The target is a RidA family protein from Pseudomonadota, with this sequence: MSAKPPLSPARVVGNLVFTSGQLARGADGAIVAGGIEAQAKQVMANLAEVLADNGCTPADVVKVTAWLTDASYGAAFNAAYREVFGEPYPARSTVVSGLLAPDALIEVEAIALKP

The starting binder is a nanobody, numbered sequentially along its chain: QVQLQESGGGLVQAGGSLRLSCTASGRLSYFQVVGWFRQAPGKDREFVAAIRVRSGSTDNAGSVKGRFTISRDNAKNTVYLQMNSLKPEDTAVYYCAASFHKTVGDSSYYQYWGQGTQVTVSS

Predicted starting complex, target first:
Amino acid sequence: MSAKPPLSPARVVGNLVFTSGQLARGADGAIVAGGIEAQAKQVMANLAEVLADNGCTPADVVKVTAWLTDASYGAAFNAAYREVFGEPYPARSTVVSGLLAPDALIEVEAIALKP
Amino acid sequence: QVQLQESGGGLVQAGGSLRLSCTASGRLSYFQVVGWFRQAPGKDREFVAAIRVRSGSTDNAGSVKGRFTISRDNAKNTVYLQMNSLKPEDTAVYYCAASFHKTVGDSSYYQYWGQGTQVTVSS
């Protein structure tokens, strides 16, 4: 049995919620199949679920940071992103980077302000 | 993790009515869309109806338009599918599904699914 990673799904400081980076893990804990389109949909749903566990919706998000393993994934990420966020959009940074989890193509975290 | 539970399925004569219910262990108000899909034996899962949680607006598949009505009771954390004028071709397992995404008619956008409830319409 592997040790749990030393992280919290989210931390709350005052009215601010800081989520850990979300990966495209499905219900079985594995990265979902179907490439960047499927992973972006799953990662955005996972982010929304962590926000909901902390009393927030995507409308409460002020900052998003995203890591993509390939620059060509930007369009698929934006499509899934628009499914969850609307105007006014959070401030956002998106960069290309390797990810630690095997098969992961995308990781996303958020900072939200509790209403 | 949110758990969805359907109820209200059963056997009914053609022309009859049933009302399906979907409840959730978490608050449905955090989702953007709650929908119903169905799957008949040997067929792909198909969209039936959806309700947008924030606005209350609804969409129905063409095959059920005018016969099925989706609605939501915020106080009971429940979504309903009222099925009227049932036909034998409506026979299927009906699934409740929920999504944090805006898309209503594409099952690949729904990450949360119930176990399904059988509806059988006899001729």

All the structures here are computed, as are the effects on binding, and none has been tested at the bench.

We begin with Y30N, which leaves predicted binding about where it was. Tyr30, in the binder's CDR1 loop, lies across the target's Ala52, Gly55, Cys56 and Thr57. The smaller asparagine reaches only Ala52, and elsewhere the binder's His101 loses touch with the target's Val84. Giving up those contacts costs little, so the tyrosine ring probably contributes less than its footprint suggests. We keep the starting design.

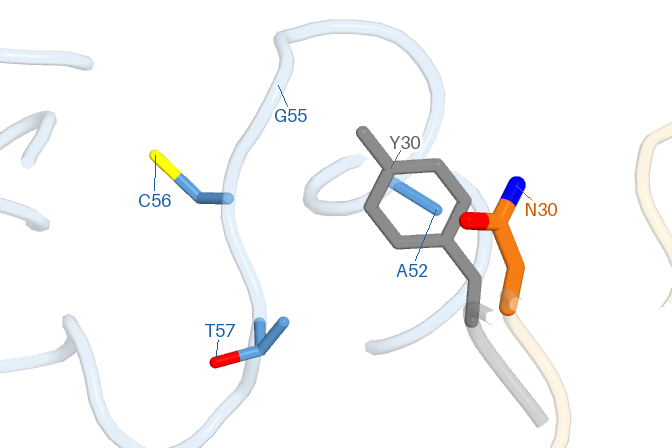
Y30N is shown with the old side chain in gray, the new one in orange, and target residues Ala52, Gly55, Cys56 and Thr57 in blue. In every panel, a dashed line is a polar contact in that particular model; some don't hold up in repeat predictions, and the text doesn't count them.

Moving to CDR3, F100N gives a far poorer predicted binder. The binder's Phe100 rests on a target helix, against Ala45, Ala48 and Glu49. With asparagine there, the nanobody has no reliable modelled placement, so we have no new contacts to read. Alanines make a low, nonpolar surface on which a ring can lie, and a short polar amide is presumably a poor cover for it.

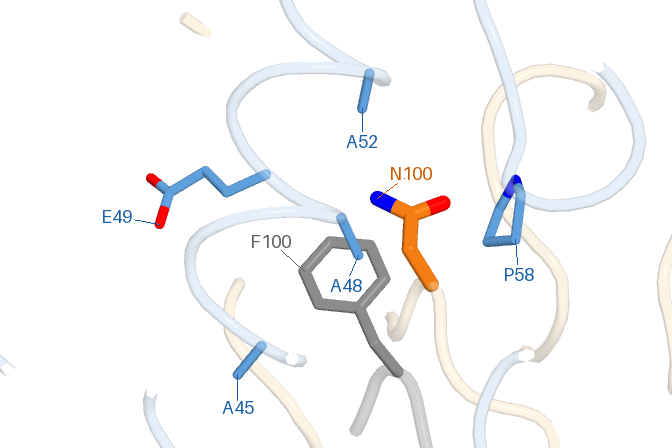
F100N is shown with target residues including Ala45, Ala48, Glu49 and Ala52.

At the same position, F100D is predicted to weaken binding severely. Again the ring that covers the target's alanines is removed, and again the binding geometry becomes uncertain. Aspartate is costly to strip of water and would bring a negative charge near the target's Glu49. But neutral asparagine also does badly, so loss of the ring is the simpler explanation for both.

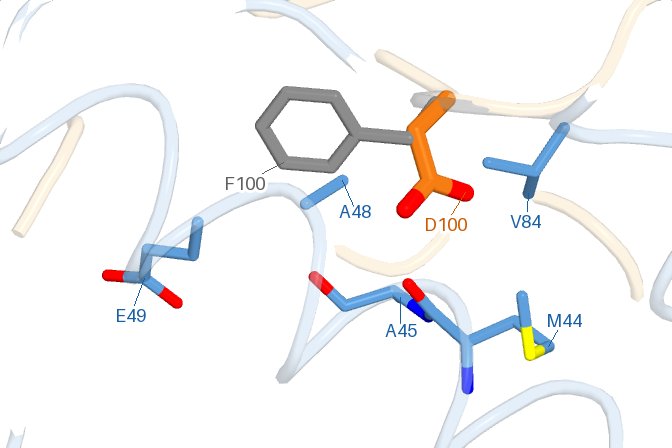
F100D is laid onto the earlier design's pose, near target residues Ala45, Ala48 and Glu49.

The variant Y30H/K102L comes out far behind the starting design in the prediction. Besides changing the CDR1 ring, it replaces the binder's Lys102, a CDR3 residue that leans against the target's Glu83 and hydrogen-bonds to it through its own backbone. Leucine could make those backbone bonds in principle, but no dependable pose emerges to tell us whether it does. We cannot assign the loss to either mutation, and neither is kept.

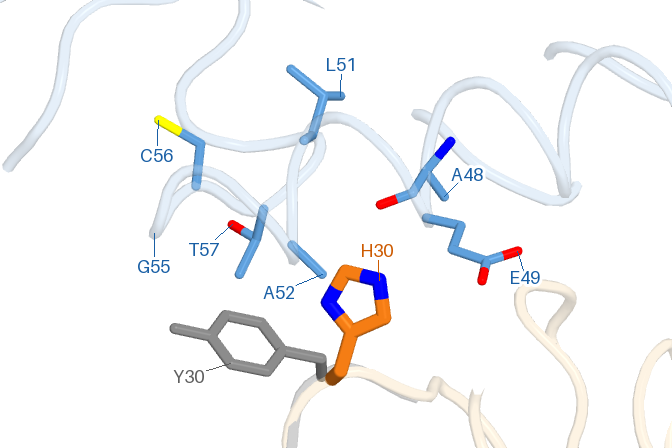
Y30H is overlaid on the earlier design's pose, with target residues including Ala52, Gly55, Cys56 and Thr57.

With F100Y/Y109F, the modelled interface improves. These CDR3 mutations add a hydroxyl to one ring and take it off another. Tyr100 sits on the target's Ala45, Ala48 and Glu49 just as phenylalanine did, and Phe109 keeps the old tyrosine's contacts with the target's Lys41 and Glu83. Meanwhile the binder's His101 trades contact with Val84 for contact with Ala45 on the target. Both sites seem to accept either ring, but such similar contacts do not explain the gain or say which mutation supplies it. Both are carried forward in the best design so far.

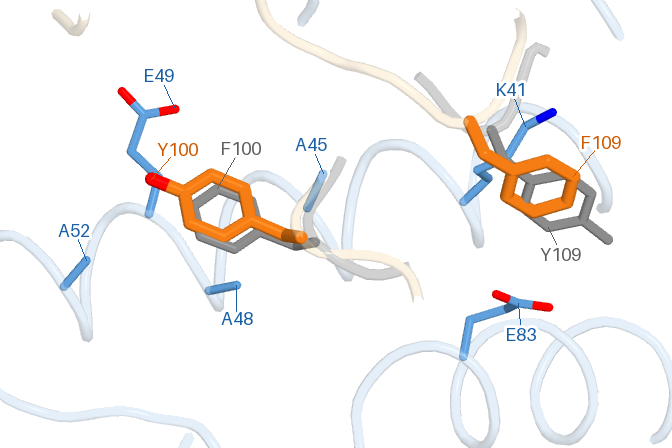
F100Y/Y109F is shown with target residues including Lys41, Ala45, Ala48, Glu49 and Glu83.

On that background, Y112F is predicted to diminish binding sharply. Tyr112, at the end of the binder's CDR3, makes a hydrogen bond to the target's Glu49. Phenylalanine retains the ring and lacks only the hydroxyl, yet the complex can no longer be modelled with confidence. The likely reading is that this hydroxyl, a good donor to a carboxylate, helps anchor the loop. Tyr112 stays.

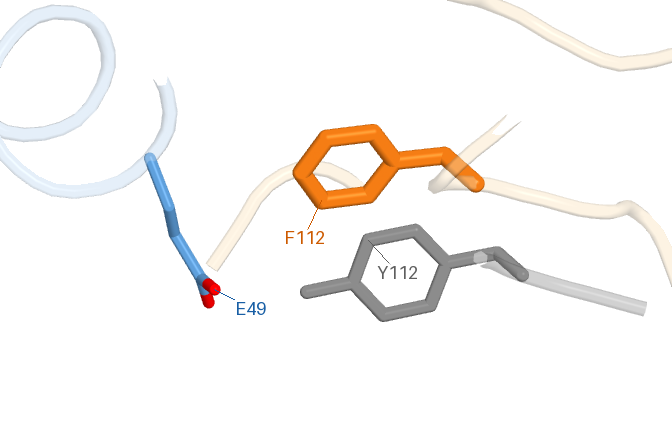
Y112F is shown beside the target's Glu49.

Back in CDR1, Y30R is predicted to strengthen binding. Arginine keeps the tyrosine's contact with the target's Ala52, gives up Gly55, Cys56 and Thr57, and forms a salt bridge with Asp53. Its chemistry suits this end of the helix, with a hydrocarbon stem for the alanine and a charged tip for the aspartate. Recall that asparagine, touching Ala52 alone, made no real difference, which points to the salt bridge as the source of the gain. Arg30 joins the best design so far.

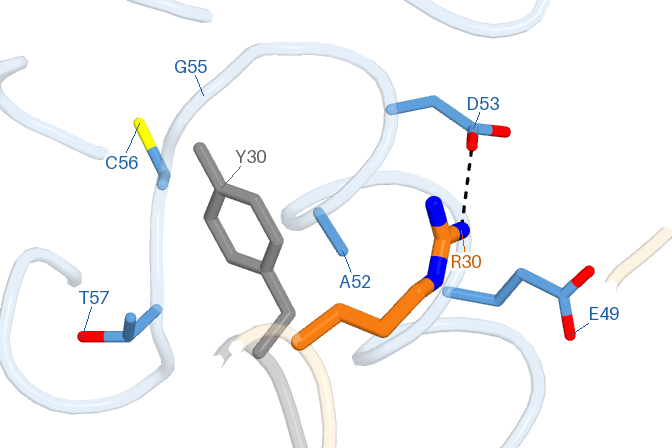
Y30R appears with target residues including Ala52, Asp53, Gly55, Cys56 and Thr57.

Next comes R54I/F109L, and the modelled interface deteriorates. In the binder's CDR2, Arg54 only grazes the target's Thr57, and isoleucine finds no lasting contact. At binder position 109, leucine still meets the target's Lys41 but misses Glu83, which the ring reached. The binder's Ser108 also loses its hydrogen bond to Lys41, although its Gln32 and Lys102 gain bonds to the target backbone at Val84 and Phe85, respectively. Reduced contact around Lys41 and Glu83 may outweigh those gains, but the two mutations are not tested separately. We leave both behind.

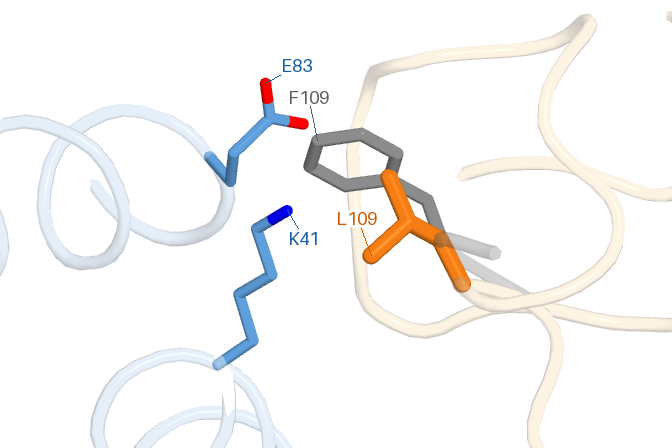
F109L is shown with the target's Lys41 and Glu83.

R30T/Y112H makes a much poorer predicted binder than the best design so far. It replaces both the arginine that pairs with the target's Asp53 and the tyrosine that bonds to its Glu49, and the resulting pose is too uncertain to interpret. Threonine cannot form a salt bridge, and histidine has a shorter reach than tyrosine. Given what we saw with Y112F, the mutation at 112 might be enough, though either could contribute.

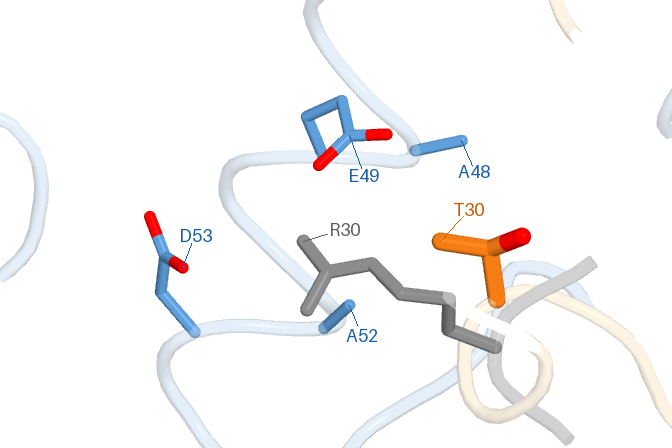
R30T is shown near target residues Ala48, Glu49, Ala52 and Asp53.

The pair R54V/Y100L falls a long way behind in the prediction. Before the change, the binder's Arg54 just brushes the target's Thr57, while Tyr100 covers the helix at Ala45, Ala48 and Glu49. Afterwards, no convincing arrangement of the two proteins is found. Leucine is hydrophobic but branched, so this patch may need a flat ring specifically. That would fit the asparagine and aspartate results, although the accompanying R54V keeps us from being sure.

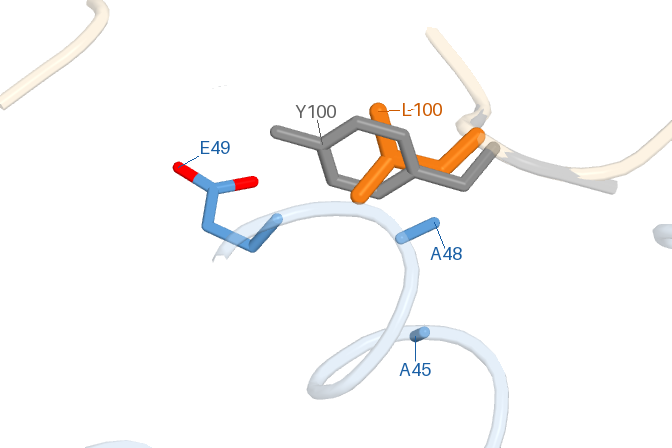
Y100L is shown against target residues Ala45, Ala48 and Glu49.

With S108W/Q111W, both in CDR3, the modelled interface deteriorates badly. The binder's Ser108 hydrogen-bonds to the target's Lys41, and its Gln111 touches the target's Ala45. The tryptophan variant has no trustworthy pose. Perhaps there is no room for so much bulk, or perhaps the loop changes shape; we cannot tell, nor say which position is responsible. Serine and glutamine remain.

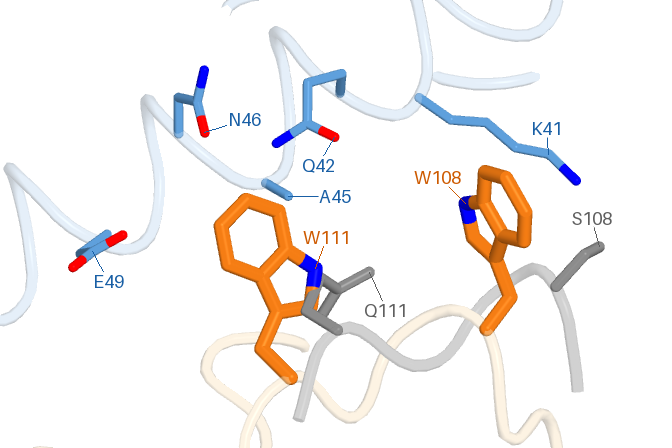
S108W/Q111W appears with target residues Lys41, Gln42, Ala45, Asn46 and Glu49.

Now take H101F, which is predicted to boost binding. His101, in the binder's CDR3, contacts the target's Lys41, Ala45 and Glu83 and hydrogen-bonds to the backbone of Lys41. Phenylalanine gives up that bond, keeps the packing and extends it to Met44 and Val84. The neighbours gain hydrogen bonds too: the binder's Tyr100 to the target's Glu49, and its Lys102 to the target backbone at Phe85. A larger, nonpolar ring seems to fit this hydrophobic spot between the helices well enough to repay the lost bond. Phe101 becomes part of the best design so far.

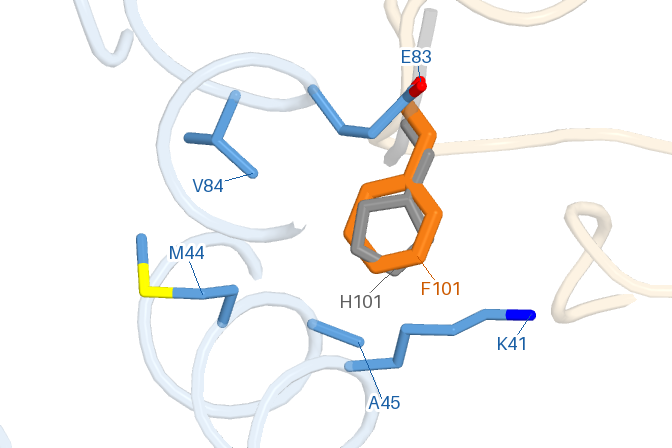
H101F is shown among target residues Lys41, Met44, Ala45, Glu83 and Val84.

From there, F101V is predicted to weaken binding greatly. The phenylalanine spans from Met44 on one target helix to Val84 on the other, whereas the valine variant cannot be placed reliably. Valine is nonpolar too, but it is short and branches close to the backbone, so we can infer that this position needs reach and shape as well as hydrophobicity.

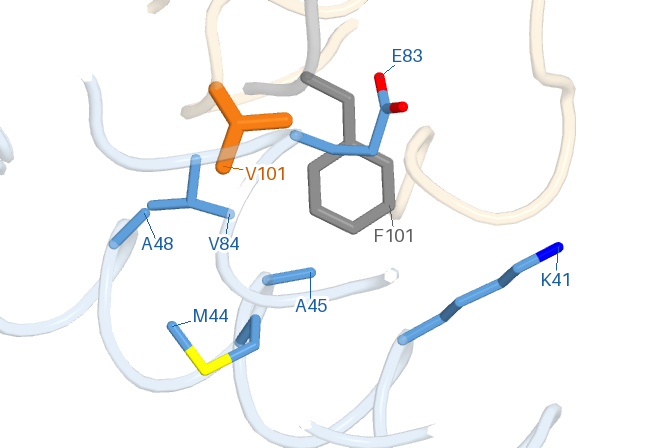
F101V is shown with target residues including Lys41, Met44, Ala45 and Val84.

Returning to CDR1, R30L comes out behind in the prediction. Leucine holds on to the target's Ala52 and adds Gly55, but the salt bridge to Asp53 is gone. Elsewhere, the binder's Tyr100 picks up the target's Ala52, and its Arg54 slips away from the target's Thr57. Extra nonpolar contact apparently does not make up for the charge pair, so we keep arginine.

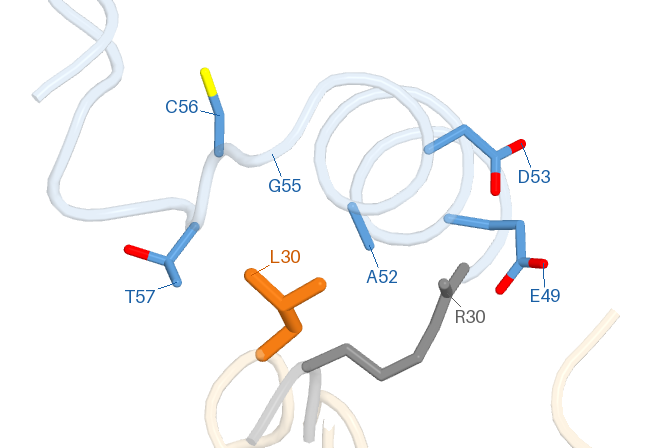
R30L appears with target residues including Ala52, Asp53, Gly55 and Thr57.

R30K yields a poorer predicted binder. Lysine preserves the positive charge and the contact with the target's Ala52, yet it makes no salt bridge to Asp53 in the model. The hydrogen bond from the binder's Tyr100 to the target's Glu49 disappears as well. So charge alone seems insufficient, and arginine's longer side chain and broad guanidinium group are probably what let it engage the aspartate.

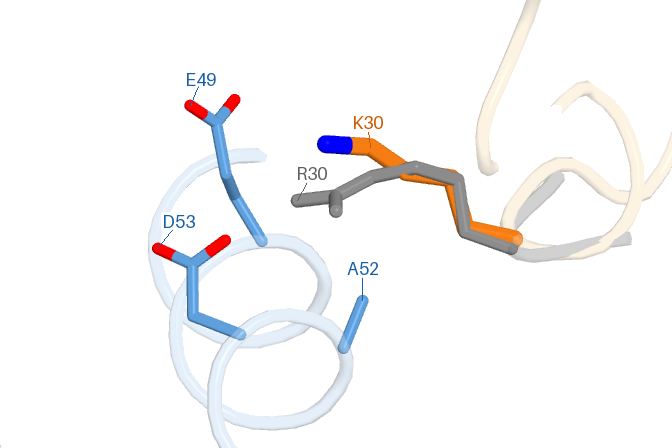
R30K is shown beside target residues Glu49, Ala52 and Asp53.

In CDR3, F101R is predicted to diminish binding drastically. The ring that nestles against the target's Met44, Ala45 and Val84 gives way to a charged chain, and no credible pose results. You might expect arginine to pair with the target's Glu83, but it would probably have to bury its charge among nonpolar residues, close to the target's positive Lys41. Phe101 stays.

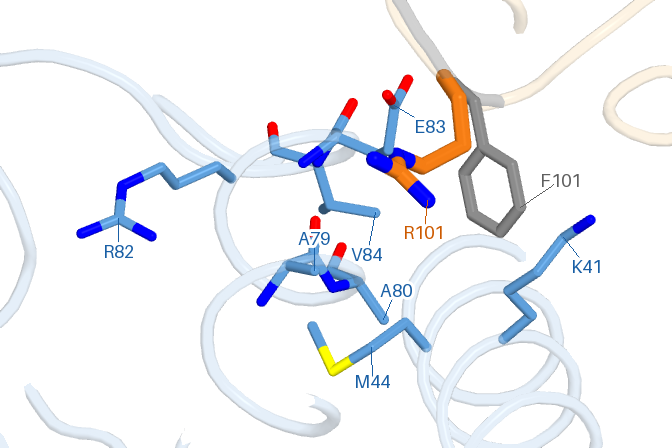
F101R is laid onto the earlier design's pose, with target residues including Lys41, Met44, Glu83 and Val84.

The best design overall is therefore Y30R/F100Y/H101F/Y109F, a far better predicted binder than the start, with a confidently modelled interface. Here is its sequence: QVQLQESGGGLVQAGGSLRLSCTASGRLSRFQVVGWFRQAPGKDREFVAAIRVRSGSTDNAGSVKGRFTISRDNAKNTVYLQMNSLKPEDTAVYYCAASYFKTVGDSSFYQYWGQGTQVTVSS

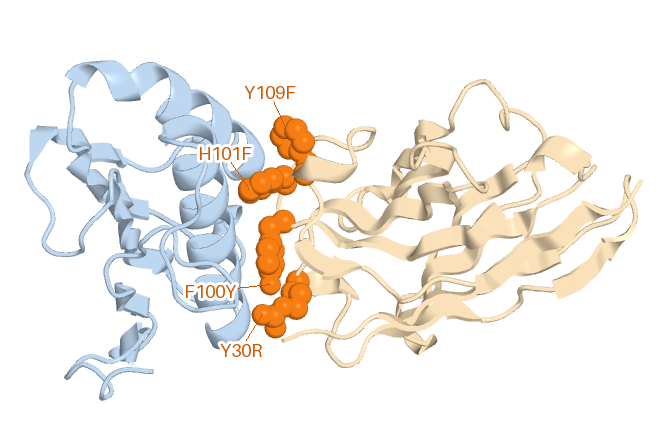
The whole final complex is shown with the target in pale blue, the binder in pale orange, and the side chains that differ from the start as orange spheres.

So what does this target want from a binder? The predictions favor an aromatic CDR3 laid against its helices. That means phenylalanine at binder position 101, reaching the target's Met44 and Val84, and tyrosine or phenylalanine at 100, covering its Ala45 and Ala48. Less certainly, it means a ring at 109 against the target's Lys41 and Glu83.

Around those rings, the predictions favor well-matched partners for the target's acidic residues: the binder's Arg30 for Asp53, and the hydroxyl of its Tyr112 for Glu49. The binder's Gln32, Lys102 and Thr103 hydrogen-bond with the target's Glu83, often through backbone atoms, though no variant tests them individually.

The changes to avoid, going by these models, are small polar residues at binder position 100, a short or charged side chain at 101, loss of the hydroxyl at 112, and tryptophans at 108 and 111 together. At position 30, even lysine is not expected to stand in for arginine.